# Mutating a helical minibinder against an SRPBCC family protein

The target is an SRPBCC family protein from Actinomycetota, possibly a single domain of a longer chain. Its binding site combines a largely nonpolar helical surface with neighboring strands and loops, bordered by arginines.

Target sequence: MSKLQREIEIEASPDRVYDVLADPSCLGDWVTIQEELEEAPEGDLEPGARLRQRMKVAGRRFHLSWTVIEAKRPERIVWEGRGPMGSKAKATYQLSADGGGTRFSYCNEYGLPGGPAGRLASRAILAASGREADRTLKRLKRLVEARSG

Starting 92-residue minibinder: NNPGNQLTKKNRRKLIKILRELIKEARKEVDDPDALRRLIRTLRRAIRMTKKGKTAVEIIEVLEKALAKAEQDEVIDILIMAIYNTATLAAQ

Predicted complex (target, then binder):
């Protein structure tokens, strides 16, 4: 699978950052392509918890299904995802304390089936997704820091 | 020949339909007339390549070159969907 990784500093404690990342009701505030949150876990995230989203891109709707693989407050959340036509995703959120704030490591992995065509498409899509990931992370930073009070 | 690179006749027809729908979406969403013309030209080229039986890799390479030059979010999203659907139909 192809990999996109970013690292940002957030001026809030790891617990506060984790609270936003782990709150499905916040997803629409920082995840830009989500049209509707259709299923979400209640309470604290635990392995096996499920989340389902309807996304809209270029006028086309599709569903993503996510399962929590790991949730270690306040340090780490791992989601494993499936999309249409055998697409697979993994989202890894890693948090560490850094001078009164948080160093947030954001890693998305994405894979399409189908050999050479799938590999080329996965690389092209992830390369084009870097600007959107940067915007998403800026929104997350602002959201978390605005809630710190 | 890798079967994942070839599109079946059925999947060529599906891809052409999707690319035509993406042209319709481009006309609704892309405000810059020059960007719109370039995007439609690229999508029409992908349709012609699909009709001629070109491989998924060949079609994606054309779409990827356009994606690398794209600066508008709407253009980027449409090209991503074109690439995504080309690859997934080739995998069936």
């Amino acid at each position: 699978m192809s990999k996109l990784q970013r690292e940002i500093e957030i001026e809030a404690s790891p617990d506060r950052v984790y609270d936003v990342l782990a709150d499905p009701s916040c997803l629409g505030d920082w995840v830009t392509i989500q049209e509707e949150l259709e299923e979400a876990p209640e309470g604290d995230l635990e392995p096996g918890a499920r989340l389902r989203q309807r996304m809209k891109v270029a006028g086309r709707r599709f569903h993503l299904s996510w399962t929590v693989i790991e949730a270690k407050r306040p340090e780490r959340i791992v989601w494993e995802g499936r999309g249409p036509m055998g697409s697979k995703a993994k989202a890894t959120y890693q948090l560490s304390a850094d001078g009164g704030g948080t160093r947030f490591s954001y890693c998305n992995e994405y894979g399409l089936p189908g050999g050479p065509a799938g590999r080329l498409a996965s690389r092209a899509i992830l390369a084009a997704s870097g600007r959107e990931a940067d915007r998403t992370l800026k929104r997350l930073k602002r959201l978390v820091e605005a809630r710190s009070g | 020949n890798n079967p994942g690179n070839q599109l079946t006749k059925k999947n060529r027809r599906k891809l052409i339909k999707i690319l035509r729908e993406l042209i319709k979406e481009a006309r609704k969403e892309v405000d810059d007339p020059d960007a719109l013309r370039r995007l439609i030209r690229t999508l029409r080229r992908a349709i012609r390549m699909t009709k001629k039986g070109k491989t998924a890799v060949e079609i994606i390479e054309v779409l990827e070159k356009a994606l690398a030059k794209a600066e508008q979010d709407e253009v980027i999203d449409i090209l991503i969907m074109a690439i995504y659907n080309t690859a997934t139909l080739a995998a069936q």

All structures and affinity outcomes here came from computation, and none was checked by experiment. Each candidate was made from, and compared with, the current lead, meaning the best design up to that point.

## Asp77→Asn and Asn85→Tyr

Both mutations lay in binder helix 4, where Asp77 rested against target Val57 and Asn85 grazed target Arg60. The pair was expected to enhance affinity, and this candidate became the current lead.

Asn77 kept the valine contact, while Tyr85 lay against Arg60 and hydrogen-bonded to it, although binder Met81 lost target Ala58. Tyrosine's longer reach plausibly helped, but the two mutations were not tested separately.

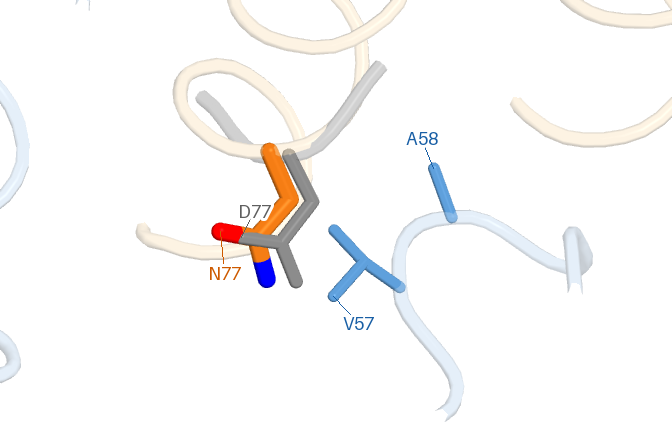
Asp77→Asn beside target Val57 and Ala58, with the old side chain gray, the new one orange and target residues blue. Only one of the repeated predictions is pictured each time, with dashes for its possible hydrogen bonds; the description keeps to bonds found in a majority of the models.

## Glu21→Lys and Glu71→Gln

Glu21, in binder helix 1, formed a salt bridge with target Arg60, and the loop residue Glu71 made a backbone hydrogen bond to target Arg131. Predicted affinity was essentially unchanged, so the current lead stayed.

Lys21 only brushed Arg60, whereas Gln71 preserved the backbone bond, which needs no side-chain charge. The salt bridge therefore appeared dispensable.

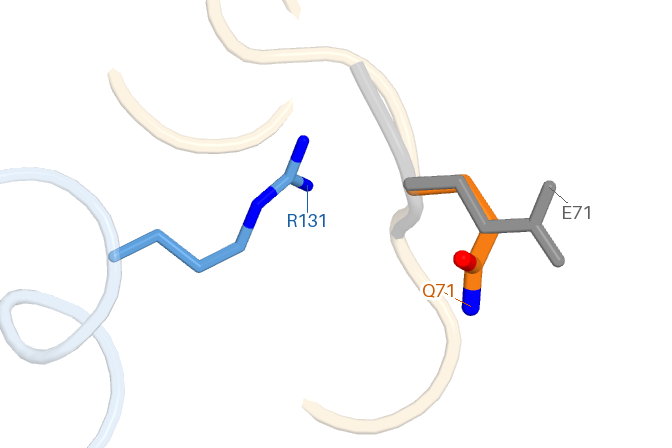
Glu71→Gln near target Arg131.

## Val57→Ile and Tyr84→Phe

Val57, in binder helix 3, sat against target Pro116 and Ala117. Tyr84, in helix 4, contacted target Leu112 and hydrogen-bonded to the backbone of target Pro84. These mutations were expected to enhance affinity, and both joined Asn77 and Tyr85 in the current lead.

Ile57 met the same partners with a larger side chain. Phe84 gave up the hydrogen bond but nestled among target Pro84, Met85 and Leu112. Better nonpolar packing at either position could explain the gain.

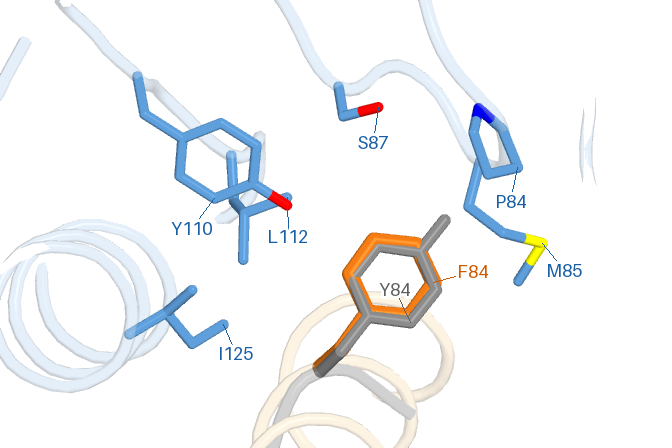
Tyr84→Phe among target Pro84, Met85, Tyr110 and Leu112.

## Leu67→Gln and Thr88→Glu

Binder Leu67, in helix 3, covered target Ala124 and Ala128, while Thr88, in helix 4, touched target Met85 and Leu112. A large reduction in affinity was expected, and the candidate was dropped.

Gln67 retained only Ala128, and Glu88 only Met85. Binder Ala91 also lost target Pro113, though contacts formed elsewhere. Placing an amide and a charge against nonpolar surfaces probably cost hydration without supplying polar partners.

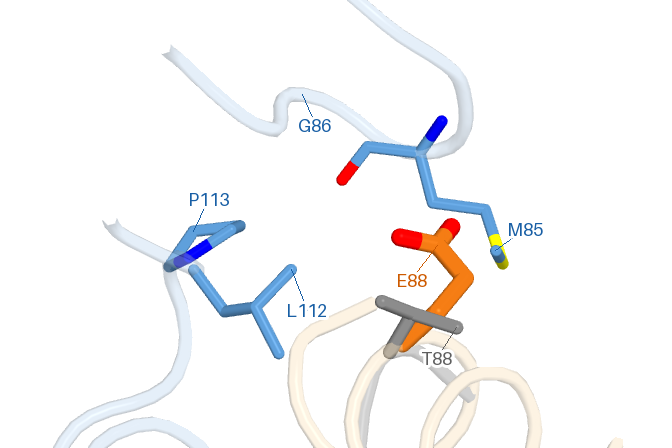
Thr88→Glu beside target Met85, Leu112 and Pro113.

## Glu71→Asp and Ala87→Leu

Binder Glu71 held the backbone bond to target Arg131. Ala87, in helix 4, lightly touched target Leu112, Pro113, Ala117, Gly118 and Ala121. Together, the mutations were expected to reduce affinity sharply and were not kept.

Asp71 lost the bond. Leu87 pressed against target Met85, Leu112, Ala117 and Gly118, but binder Ile60 lost target Ala117 and binder Ala91 lost target Pro113. Binder Asp73 also approached the like charge of target Glu132. Leucine may have wedged the surfaces apart.

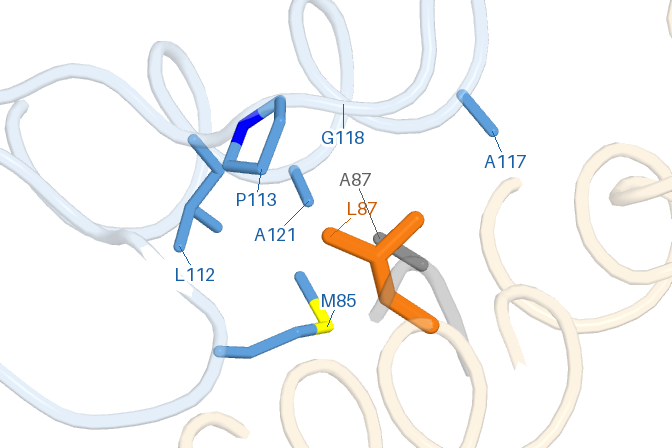
Ala87→Leu among target Met85, Leu112, Ala117 and Gly118.

## Leu67→Tyr and Ala87→Leu

Here the same leucine replaced the closely surrounded binder Ala87, and tyrosine replaced Leu67 over target Ala124 and Ala128. Expected affinity fell steeply, leaving the current lead in place.

Tyr67 kept only Ala124, and Leu87 met target Pro113, Ala117 and Gly118. Despite new contacts elsewhere, binder Ile60, Glu64 and Glu71 lost their links to target Ala117, Ala124 and Arg131, respectively. Crowding at 87 again seemed likely, though tyrosine may have contributed.

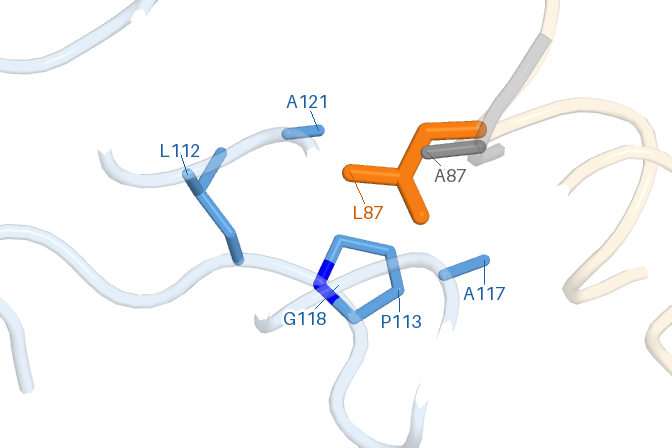
Ala87→Leu beside target Pro113, Ala117 and Gly118.

## Ile57→Pro and Ile60→Gln

In binder helix 3, Ile57 contacted target Pro116 and Ala117, and Ile60 spanned target Ala117, Leu120 and Ala121. This candidate was expected to reduce affinity greatly and was set aside.

Both new residues retained only Ala117, with Gln60 hydrogen-bonding to its backbone. Binder Tyr85 lost its bond to target Arg60. The new polar link apparently could not repay the lost hydrophobic coverage, and proline may also have strained the helix.

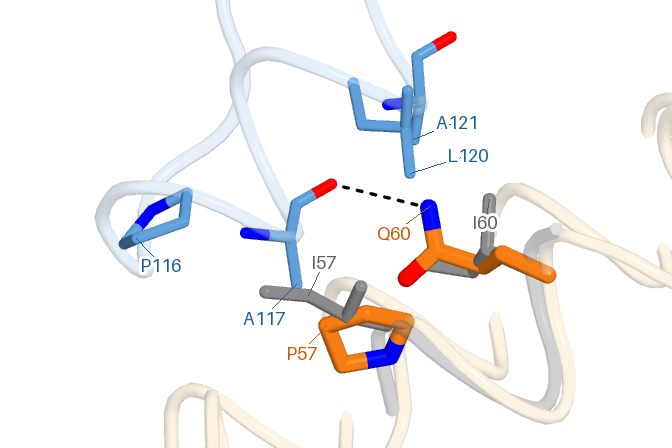
Ile57→Pro and Ile60→Gln facing target Pro116, Ala117, Leu120 and Ala121.

## Ile57→Val and Ala91→Met

Binder Ile57, against target Pro116 and Ala117, reverted to valine, while Ala91, near the end of helix 4 and touching target Pro113, became methionine. The combination was expected to reduce affinity, so neither mutation was retained.

Val57 kept both partners, Met91 added target Gly114, and binder Gln92 gained target Met85. These contacts did not explain the decline, although valine may have filled its space less fully.

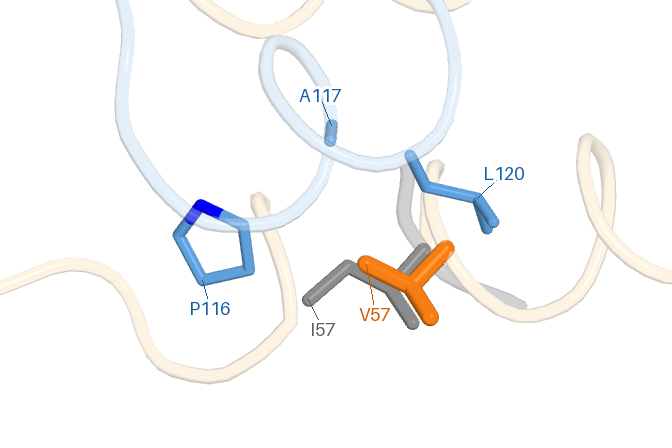
Ile57→Val beside target Pro116 and Ala117.

## Ile57→Met and Phe84→Asn

Binder Ile57 lay on target Pro116 and Ala117, and Phe84 occupied the pocket lined by target Pro84, Met85 and Leu112. Lower affinity was expected for this candidate, which was discarded.

Met57 extended its reach to target Leu120. Asn84 hydrogen-bonded to target Tyr110 but lost the ring's packing. A small polar side chain probably left this hydrophobic pocket underfilled.

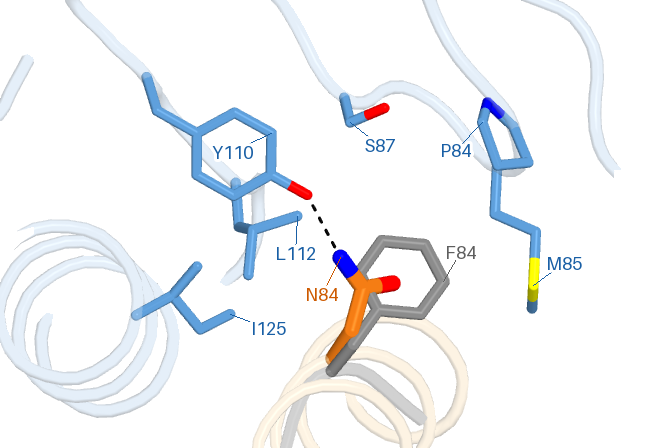
Phe84→Asn among target Pro84, Met85, Tyr110 and Leu112.

## Ala87→Met and Gln92→Leu

Binder Ala87 made light contact around target Leu112 and Gly118, and the terminal Gln92 skimmed target Met85. The mutations were expected to reduce affinity substantially and went no further.

Met87 pressed against target Leu112, Gly118 and Ala121, and Leu92 settled on Met85. However, binder Phe84 lost that methionine, and binder Tyr85 lost its bond to target Arg60. As with leucine, extra bulk at 87 seemed to disturb its neighbors.

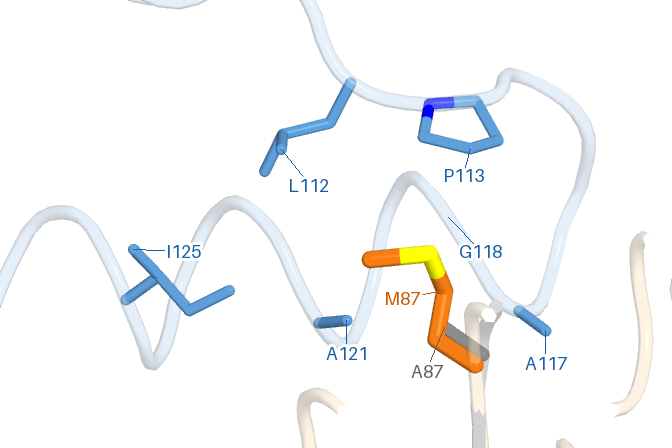
Ala87→Met among target Leu112, Gly118 and Ala121.

## Leu22→Ile and Phe84→Tyr

Leu22, in binder helix 1, brushed target Ala58 and Arg60, while binder Phe84 sat among target Pro84, Met85 and Leu112. With both replaced, expected affinity dropped, and the current lead was retained.

Ile22 made no persistent target contact. Tyr84 recovered its hydrogen bond to the Pro84 backbone but packed only against Leu112. This suggested that the pocket favored a ring without a hydroxyl, though Ile22 could have shared the blame.

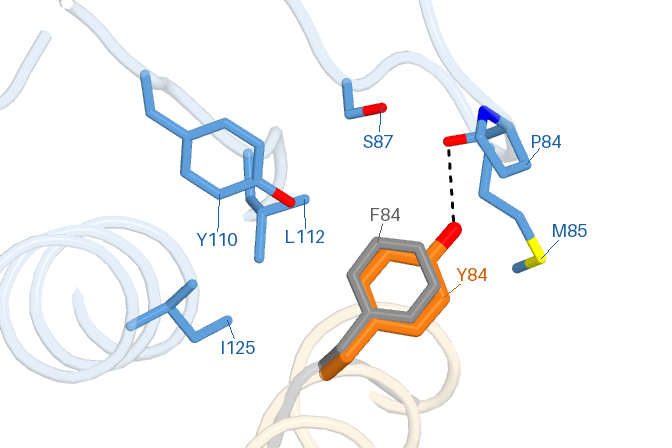
Phe84→Tyr among target Pro84, Met85 and Leu112.

## Asn77→Asp and Ile80→Gly

In binder helix 4, Asn77 touched target Val57, and Ile80 rested on target Ile125 and Ala128. Little change in affinity was expected, and the mutations were not adopted.

Asp77 kept Val57, but Gly80 scarcely reached Ile125. Binder Tyr85 lost its bond to target Arg60, while binder Glu25 gained one to the backbone of target Gly59. The contacts did not clearly explain why removing a whole side chain was tolerated.

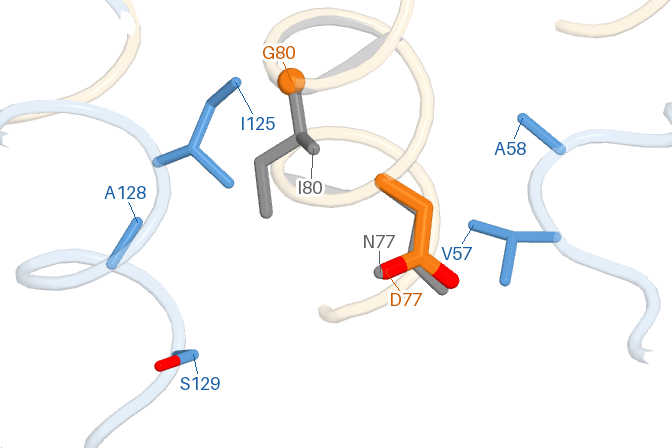
Asn77→Asp and Ile80→Gly near target Val57, Ile125 and Ala128.

## Glu64→Tyr and Phe84→Lys

Glu64, in binder helix 3, lay against target Ala124, and binder Phe84 filled the pocket at target Pro84, Met85 and Leu112. A severe loss of predicted affinity ruled this candidate out.

Tyr64 added target Leu120, but Lys84 made only glancing contact with target Tyr110, Leu112 and Ile125. Exchanging a well-packed ring for a charge in nonpolar surroundings was the likelier cause.

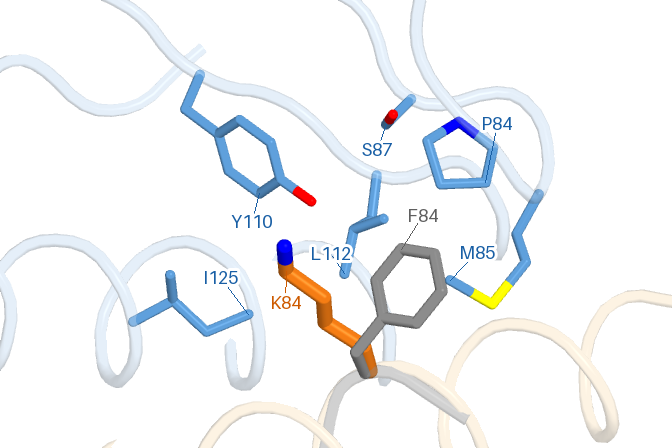
Phe84→Lys near target Tyr110, Leu112 and Ile125.

## Glu61→Arg and Ile78→Leu

Binder Glu61, in helix 3, just reached target Leu120, and Ile78, in helix 4, just reached target Ala58. The pair was expected to leave affinity about the same, so the current lead stood.

Arg61 remained marginal, while Leu78 made fuller contact with Ala58. Both positions probably lay too near the rim to matter much.

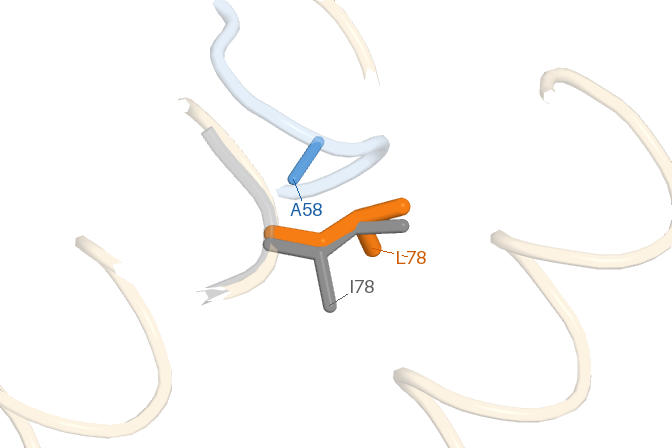
Ile78→Leu beside target Ala58.

## Leu22→Met and Leu67→Ile

Binder Leu22 grazed target Ala58 and Arg60, and Leu67 covered target Ala124 and Ala128. No appreciable shift in affinity was expected, and neither mutation was carried forward.

Met22 only skimmed Arg60, and binder Ile76 gained target Arg131. Ile67 kept only Ala128, just as Gln67 had, suggesting that aliphatic character mattered more here than touching both alanines.

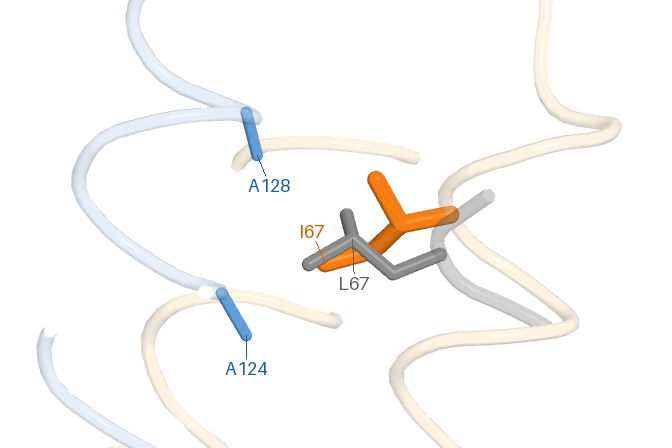
Leu67→Ile facing target Ala124 and Ala128.

## Leu22→Phe and Phe84→Leu

Binder Leu22 had only slight contact with target Ala58 and Arg60, whereas Phe84 fitted against target Pro84, Met85 and Leu112. The exchange was expected to reduce affinity and was rejected.

Phe22 leaned on Arg60. Leu84 kept Met85 and Leu112 and added target Ile125, but lost Pro84, while binder Ala91 lost target Pro113. Hydrophobicity alone may have been insufficient without the flat ring, although Phe22 was not tested separately.

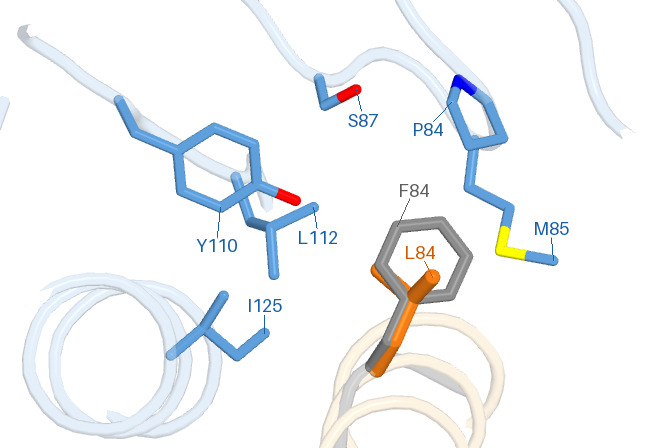
Phe84→Leu among target Pro84, Met85, Leu112 and Ile125.

## What this target wants from a binder

The best design carried Val57→Ile, Asp77→Asn, Tyr84→Phe and Asn85→Tyr. It was expected to enhance affinity greatly over the start, and its interface was predicted with confidence.

Final sequence: NNPGNQLTKKNRRKLIKILRELIKEARKEVDDPDALRRLIRTLRRAIRMTKKGKTAIEIIEVLEKALAKAEQDEVINILIMAIFYTATLAAQ

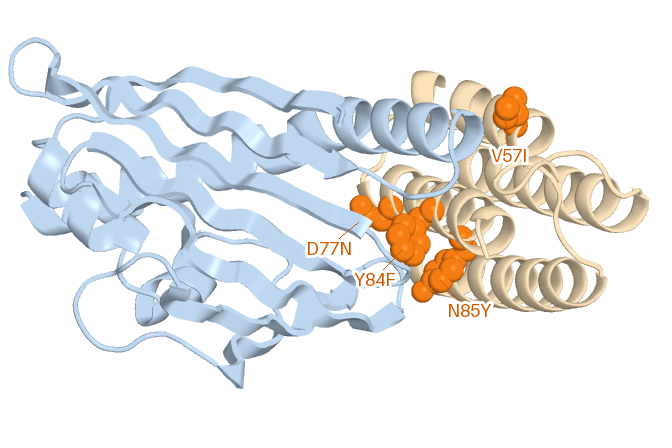
The final complex, with the target pale blue, the binder pale orange and side chains that differ from the start as orange spheres.

The predictions favored a mainly hydrophobic face on binder helices 3 and 4, although paired mutations left individual contributions uncertain. The clearest preferences were phenylalanine at binder position 84, against target Pro84, Met85 and Leu112, and a small alanine at 87, close to target Gly118. Along the target helix, they favored isoleucine at binder positions 57 and 60 and leucine or isoleucine at 67. Binder Tyr85 suited target Arg60, while Thr88 and Ala91 covered the target loops at Met85, Leu112 and Pro113.

Binder positions 21, 61, 78 and 80 tolerated the changes tried, without predicted gain. The predictions argued against bulk at 87, proline at 57, and polar or charged replacements at 60, 67, 84 and 88, even where these brought a new hydrogen bond.